Side-chain changes in a nanobody modelled against a fungal 4'-phosphopantetheinyl transferase

The target is a 4'-phosphopantetheinyl transferase from Agaricomycetes, or possibly one domain of it. The site spans a helical surface, neighbouring strands and the loops between them. The binder is a 120-residue nanobody. All structures and binding outcomes here are computed predictions, with no measurement behind them.

Target sequence: MIHGLGTDIVRLSRIVGIVERRGIDSFAKKILSTEELPHFQATPHTKALRVRFLAVRWAVKEAAYKALYPTLKPTWGDLTFYPLHALHTGSKPQLVLRTEDAGEFGELHSSVSHDGDYVLASVIATKKPS

Starting nanobody: QVQLQESGGGLVQPGGSLRLSCAASGSISNVLGMGWYRQTPGNQRELVATITSDGSTDYADSLKGRFTISRENAENTVYLQMNSLKPEDTAIYYCKYAILIRPNFMYDYWGQGTQVTVSS

Here is the predicted structure of the unmutated complex.
């Protein structure tokens, strides 16, 4: 049974603007989890790929918050979006929430799509089986 | 209940090596990742190294080339090989397991820590 649904759409150019105003490392520290941040910092990528990494996590975490609110109110750092490495092609994405108590939620299902300047994310939160 | 036990710490001279291990006891499944952290008095725990279930590793920038994390999947044991040890590596070293408590939901379990002392 679906307990919550969230969607979010973001323009890459919006993320570029934030990065240019705030600095890419400062923004990454705001939105990435402790699992994501070391990978982001250690992996050499073009600016475009780094911006996309952040935009995807922004969109999926915003969608996740909308799917879980108000029952759970995750912070940016509570959420990790796998896989972290670009070389793991073909793996199904997995959104994971760090929490002591998942409440009545069973699973999180996520999907992310890109087209041109846009990133779209959807998250469904299911109710745990009784 | 997951219980983590670190071992391999101790006193070593600068330039020396140590291998830390962390073994889980109890029922353990759905491990997303494992890691090593360290803490000096008056400071927060800092990342040393992590390894995910798919084998991907990440290290703190300051430790590059000296420390290696590895794991044994069959026994859910994580290792930290520490080479070329320096006095500033003196700390309590903690292992951490990130475990799925439910699909898409994880919780961190921490060991009790093992002391590493590097002194001339």

Numbering is sequential along each chain and follows no antibody scheme. In the starting model, the binder's CDR3 runs along the target strand containing Val96 and Leu97, while CDR2 lies near the target's Pro38, His39 and His85. Each variant makes one change to the current lead, initially the starting nanobody, and is compared with it.

With tyrosine in place of Asn104 in CDR3, predicted binding is far weaker. The asparagine hydrogen-bonds to the backbone of target Leu95 and Leu108, pairs main chain to main chain with Leu97, and rests against Glu107 and Leu108. The variant cannot be placed reliably, which suggests that a bulky ring cannot stand in for a compact amide here.

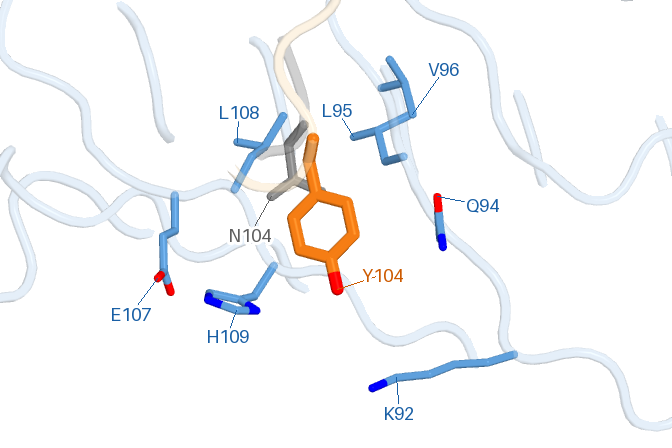
Tyrosine (orange) in place of binder Asn104 (gray), with target residues in blue, including Leu95, Glu107 and Leu108. Each close-up shows one of several predicted models, with close polar atoms joined by dashes; the text counts only contacts that most of the models share.

Phenylalanine in place of Ser56 in CDR2 raises predicted affinity sharply, and this variant becomes the current lead. The serine touches target His85, whereas the ring lies against Pro38, His39 and Ala42, probably burying more of this helical surface. Contacts also rearrange elsewhere: binder Thr52 reaches Pro38 as Leu47 leaves it, and framework Asp61 forms a salt bridge with target Lys29.

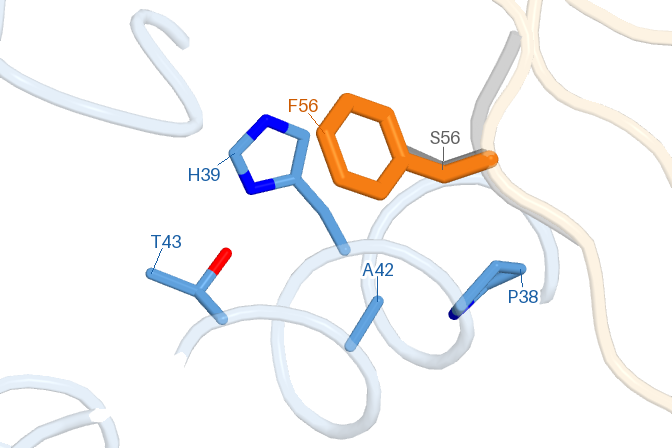
Phenylalanine in place of binder Ser56 near target Pro38, His39 and Ala42, with the old binder overlaid on the new pose.

Isoleucine in place of Leu32 in CDR1 is expected to hurt considerably. The leucine only grazes target Glu35, Tyr82 and Val96, and the isoleucine keeps no consistent contact. The binder repositions, with its Thr52 and Phe56 leaving target Pro38. So light a contact hardly explains the loss; residue 32 may instead support the binder's own loops.

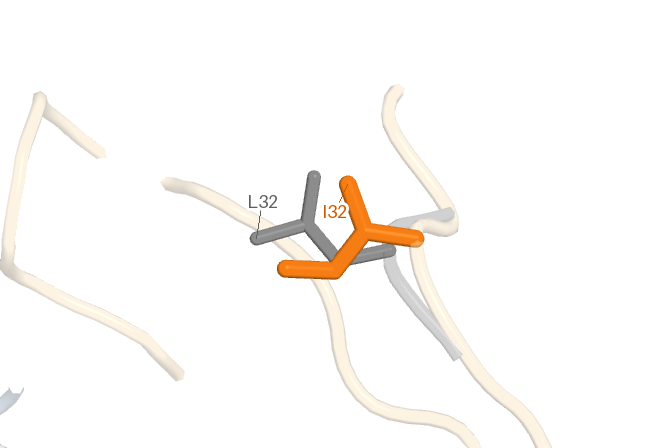
Isoleucine in place of binder Leu32, with the old binder overlaid on the new pose and no target residue near enough to draw.

Glutamate in place of Asp58 in CDR2 scores far below the current lead. Both acids lie against target Pro38, although the variant loses the contact between binder Thr52 and that proline. The longer charged side chain finds no new partner, but the contacts leave the size of the drop unexplained.

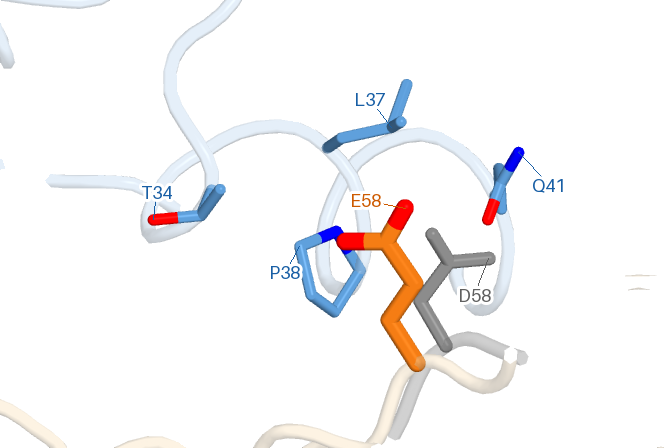
Glutamate in place of binder Asp58, with target Thr34, Leu37, Pro38 and Gln41.

With tyrosine in place of Asp58, predicted affinity is higher, and the change is carried forward. Where the aspartate reaches only target Pro38, the tyrosine covers Leu37, Pro38 and Gln41. A broad, uncharged ring plausibly suits this largely nonpolar patch better than either acid.

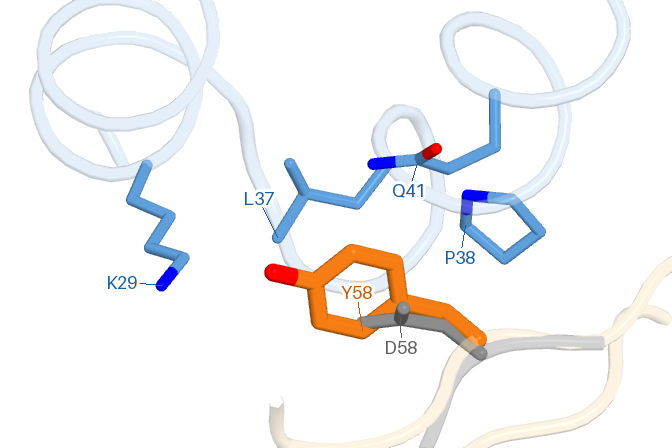
Tyrosine in place of binder Asp58, with target Lys29, Leu37, Pro38 and Gln41.

Phenylalanine in place of Leu32 makes predicted binding much weaker. The ring turns the leucine's glancing contacts into a firmer one with target Tyr82, and binder Phe105 gains target Leu108, so the contacts do not account for the result. Taken with isoleucine, it suggests that leucine's particular shape matters in CDR1.

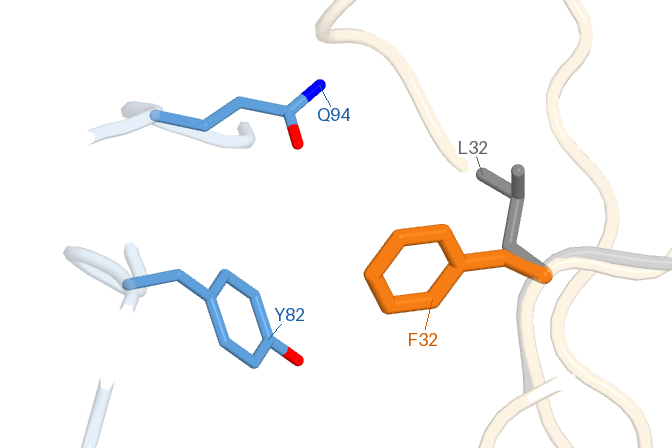
Phenylalanine in place of binder Leu32 near target Tyr82 and Gln94, with the old binder overlaid on the new pose.

With proline in place of the binder's Phe105 in CDR3, predicted affinity falls steeply. The original ring sits against the target's Leu97, Ala102 and Phe105, while the variant yields no trustworthy bound arrangement. Proline restricts the backbone and lacks an amide hydrogen, so it may disturb the main-chain pairing made by binder Asn104 and Met106 on either side.

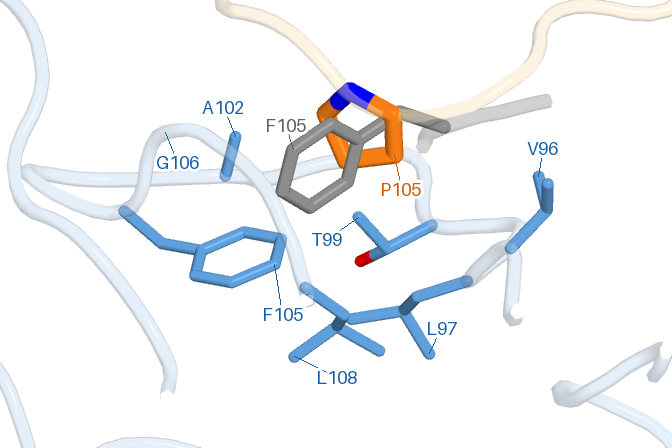
Proline in place of binder Phe105, with target residues including Leu97, Ala102 and Phe105.

Lysine in place of Met106 in CDR3 lowers predicted affinity greatly. Methionine lies across target Glu35, Val96 and Arg98, with backbone hydrogen bonds to Leu97 and Thr99. Lysine keeps that pairing and makes a salt bridge with Glu35, but binder Thr52 and Phe56 lose target Pro38, and binder Asp54 loses its hydrogen bond to His39. A polar tip here may draw the binder away from its fit on the helix.

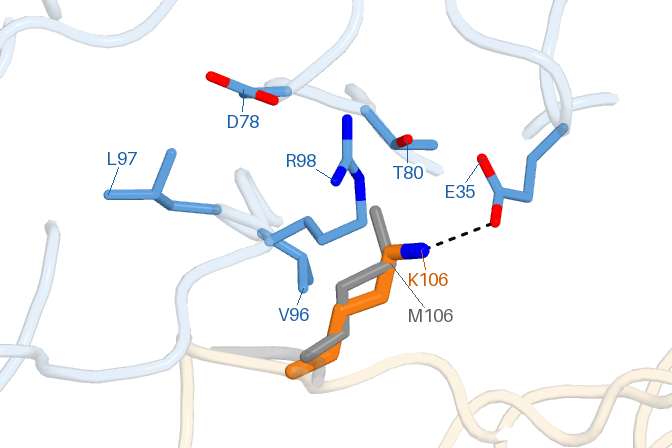
Lysine in place of binder Met106, with target residues including Glu35, Val96 and Arg98.

Leucine in place of Thr52 in CDR2 scores below the current lead. Threonine rests on target Pro38, whereas leucine merely brushes Leu84. Binder Tyr58 also loses target Leu37 and Gln41, and the salt bridge from binder Asp61 to Lys29 disappears. The larger side chain probably keeps CDR2 from settling against the helix.

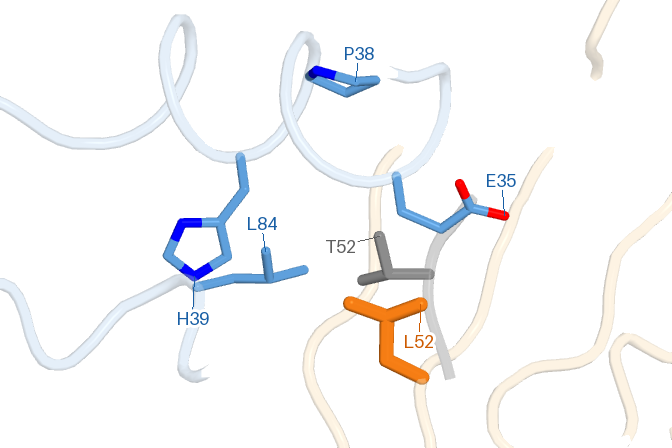
Leucine in place of binder Thr52, with target Glu35, Pro38, His39 and Leu84.

Predicted binding is weaker with serine in place of Thr50 in CDR2. The threonine sits against target Thr34, while serine only skims Thr34 and Pro38. The missing methyl group likely loosens the fit, and binder Asp108 now lies near the similarly charged target Glu35.

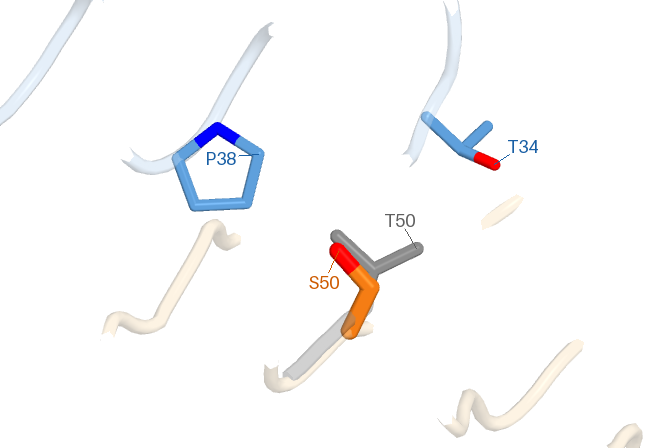
Serine in place of binder Thr50, with target Thr34 and Pro38.

Glutamate in place of Thr52 is expected to hurt badly. It trades the contact with target Pro38 for a hydrogen bond to His39, but binder Asp54 loses its own bond to that histidine. Binder Phe56 and Tyr58 also give up target Ala42 and Leu37, respectively. As with leucine, a longer side chain seems to unsettle its neighbours.

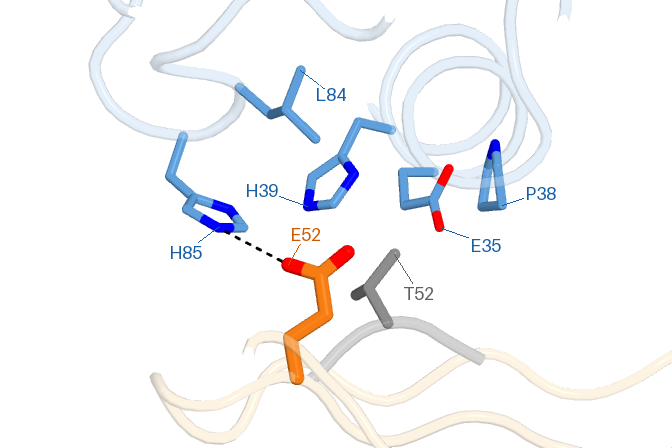
Glutamate in place of binder Thr52, with target residues including Glu35, Pro38 and His39.

Arginine in place of the binder's Phe105 leaves predicted affinity about the same, and the lead keeps phenylalanine. The contacts with target Leu97 and Ala102 go, but the arginine lies against target Phe105 and hydrogen-bonds to its backbone, a bond that binder Arg102 gives up. An aromatic ring thus appears dispensable, supporting a backbone explanation for the proline result.

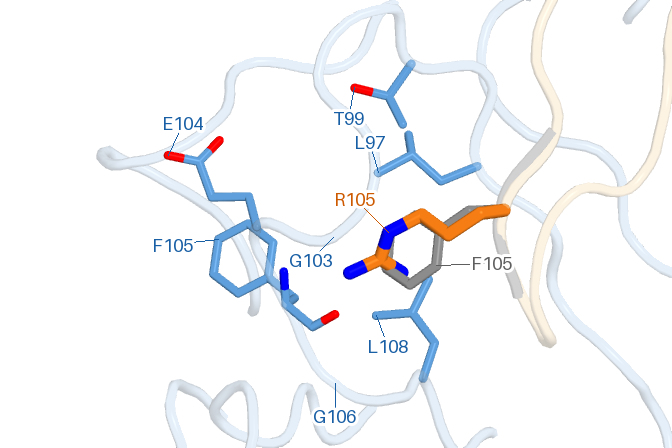
Arginine in place of binder Phe105, with target residues including Leu97, Phe105 and Gly106.

With alanine in place of Tyr58, predicted affinity is lower. Alanine touches target Pro38 and His39 but no longer reaches Leu37 or Gln41. Binder Leu47 moves onto Pro38 as Thr52 and Phe56 leave it. This suggests that tyrosine contributes through the surface it covers, beyond simply removing the original negative charge.

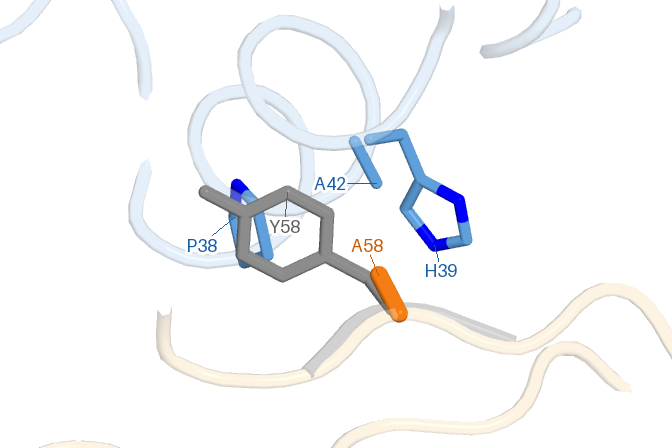
Alanine in place of binder Tyr58 near target Pro38, His39 and Ala42, with the old binder overlaid on the new pose.

Isoleucine in place of Phe56 scores about level with the current lead and is not adopted. In this lead the ring meets target Pro38, His39, Ala42 and His85, and isoleucine retains Pro38 and His39. Nonpolar bulk over that pair appears sufficient, with or without a ring.

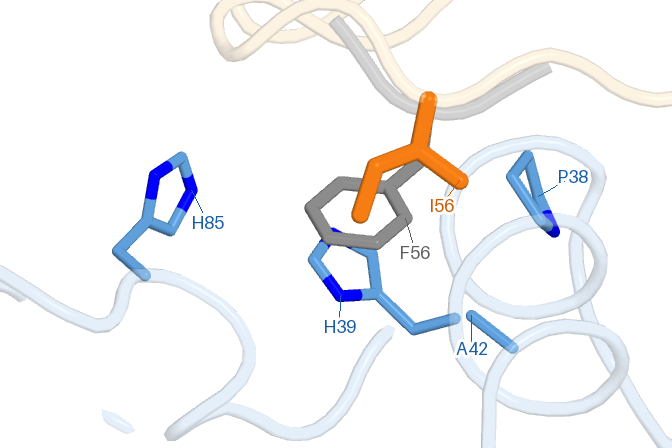
Isoleucine in place of binder Phe56, with target Pro38, His39, Ala42 and His85.

With arginine in place of Tyr107 in CDR3, predicted binding is stronger, and the variant becomes the current lead. Tyrosine lies against target Thr99 and Glu100. Arginine stays against Glu100 and adds both a salt bridge and a hydrogen bond to its backbone, so charge complementarity is the likely benefit. Binder Lys96 also gains a salt bridge with target Glu35, although binder Asp108 comes near that same acid.

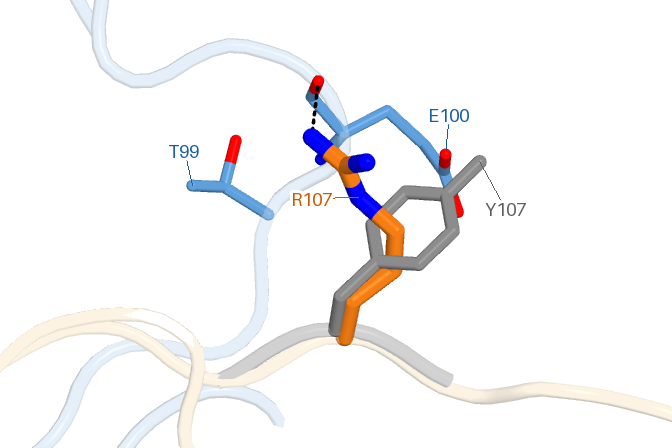
Arginine in place of binder Tyr107, with target Thr99 and Glu100.

Glycine in place of Arg102 in CDR3 makes little difference to predicted affinity, and arginine is retained. The arginine hydrogen-bonds to the backbone of target Phe105 but sits near the positively charged Lys128, while glycine makes no lasting contact. The lost bond and the relieved repulsion may cancel. The salt bridge between binder Lys96 and target Glu35 also disappears, without evident cost.

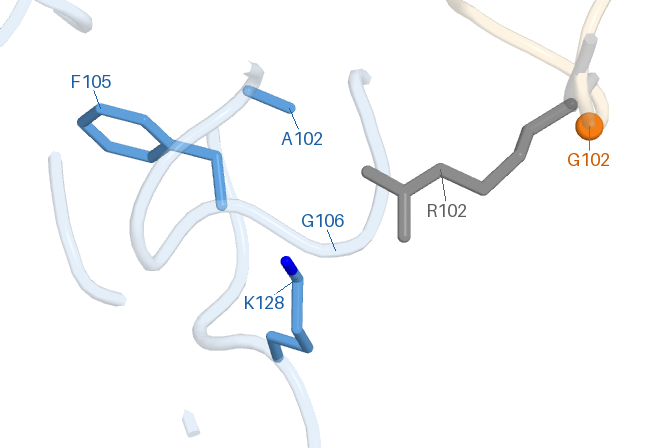
Glycine in place of binder Arg102, with target Ala102, Phe105, Gly106 and Lys128.

Predicted affinity falls sharply with glutamine in place of Met106. Glutamine preserves the backbone pairing and hydrogen-bonds to target Glu35, but gives up methionine's contacts with Val96 and Arg98. The binder moves, and its Thr52, Asp54 and Phe56 lose the same helix contacts as in the lysine variant. Both results point to a preference for a nonpolar side chain, despite the nearby acid.

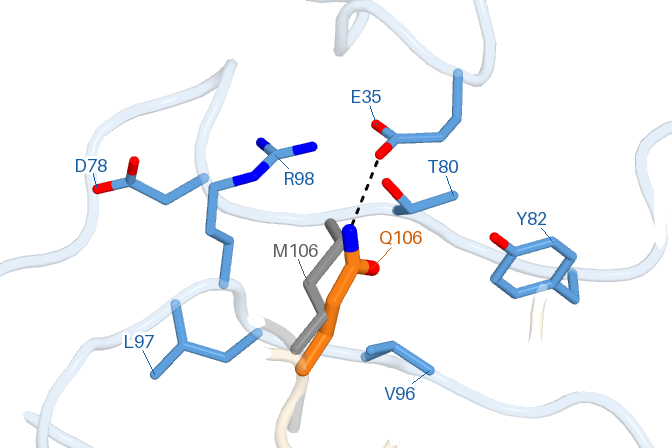
Glutamine in place of binder Met106, with target residues including Glu35, Val96 and Arg98.

Histidine in place of Lys96 in CDR3 scores far below the current lead. The lysine hydrogen-bonds to target Thr34 and forms a salt bridge with Glu35, despite lying near Arg98. The shorter, mostly neutral histidine holds neither contact, and CDR2 again loses contacts with target Pro38 and His39. Since the salt bridge lapses harmlessly in the Gly102 variant, the wider disruption probably matters more than that bond alone.

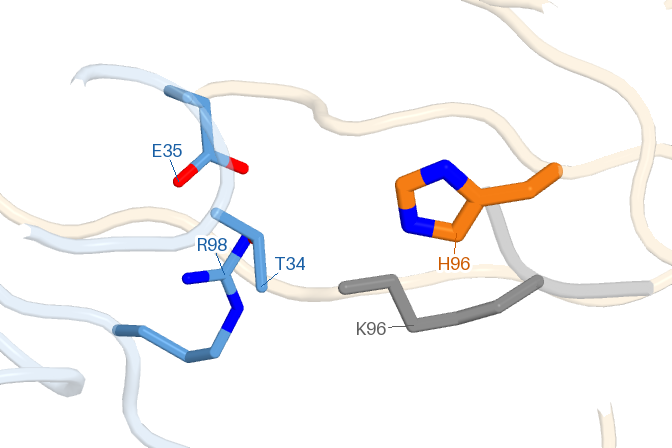
Histidine in place of binder Lys96, with target Thr34, Glu35 and Arg98.

The best design overall carries phenylalanine in place of Ser56, tyrosine in place of Asp58 and arginine in place of Tyr107. Its predicted binding is far stronger than that of the starting nanobody, and its interface is modelled with confidence.

Final nanobody: QVQLQESGGGLVQPGGSLRLSCAASGSISNVLGMGWYRQTPGNQRELVATITSDGFTYYADSLKGRFTISRENAENTVYLQMNSLKPEDTAIYYCKYAILIRPNFMRDYWGQGTQVTVSS

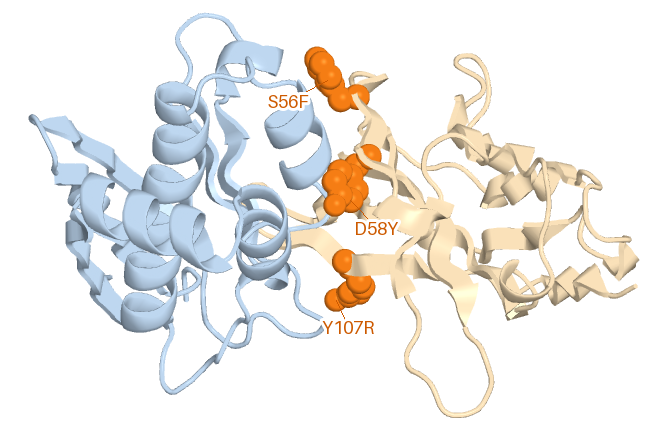
The final complex, with the target in pale blue, the binder in pale orange and the side chains that differ from the start as orange spheres.

On the target helix from Leu37 to Ala42, the predictions favor broad, uncharged cover from CDR2: phenylalanine or isoleucine at binder position 56, and tyrosine at 58 over alanine or an acid. Beside these, threonine is preferred at 50 and 52, with serine apparently too small at the former and leucine or glutamate too large at the latter.

Along the target strand from Leu95 to Leu97, they favor a CDR3 that keeps its backbone pairing, with the compact amide of Asn104 and the nonpolar chain of Met106. Long basic side chains suit binder position 107, facing target Glu100, and position 96, facing Thr34 and Glu35. Binder position 102 tolerates glycine and 105 tolerates arginine, whereas Leu32 is best retained despite its slight contact. The models argue against tyrosine at 104, proline at 105, a polar or charged tip at 106, and any new polar bond gained at the expense of CDR2's fit against target Pro38 and His39.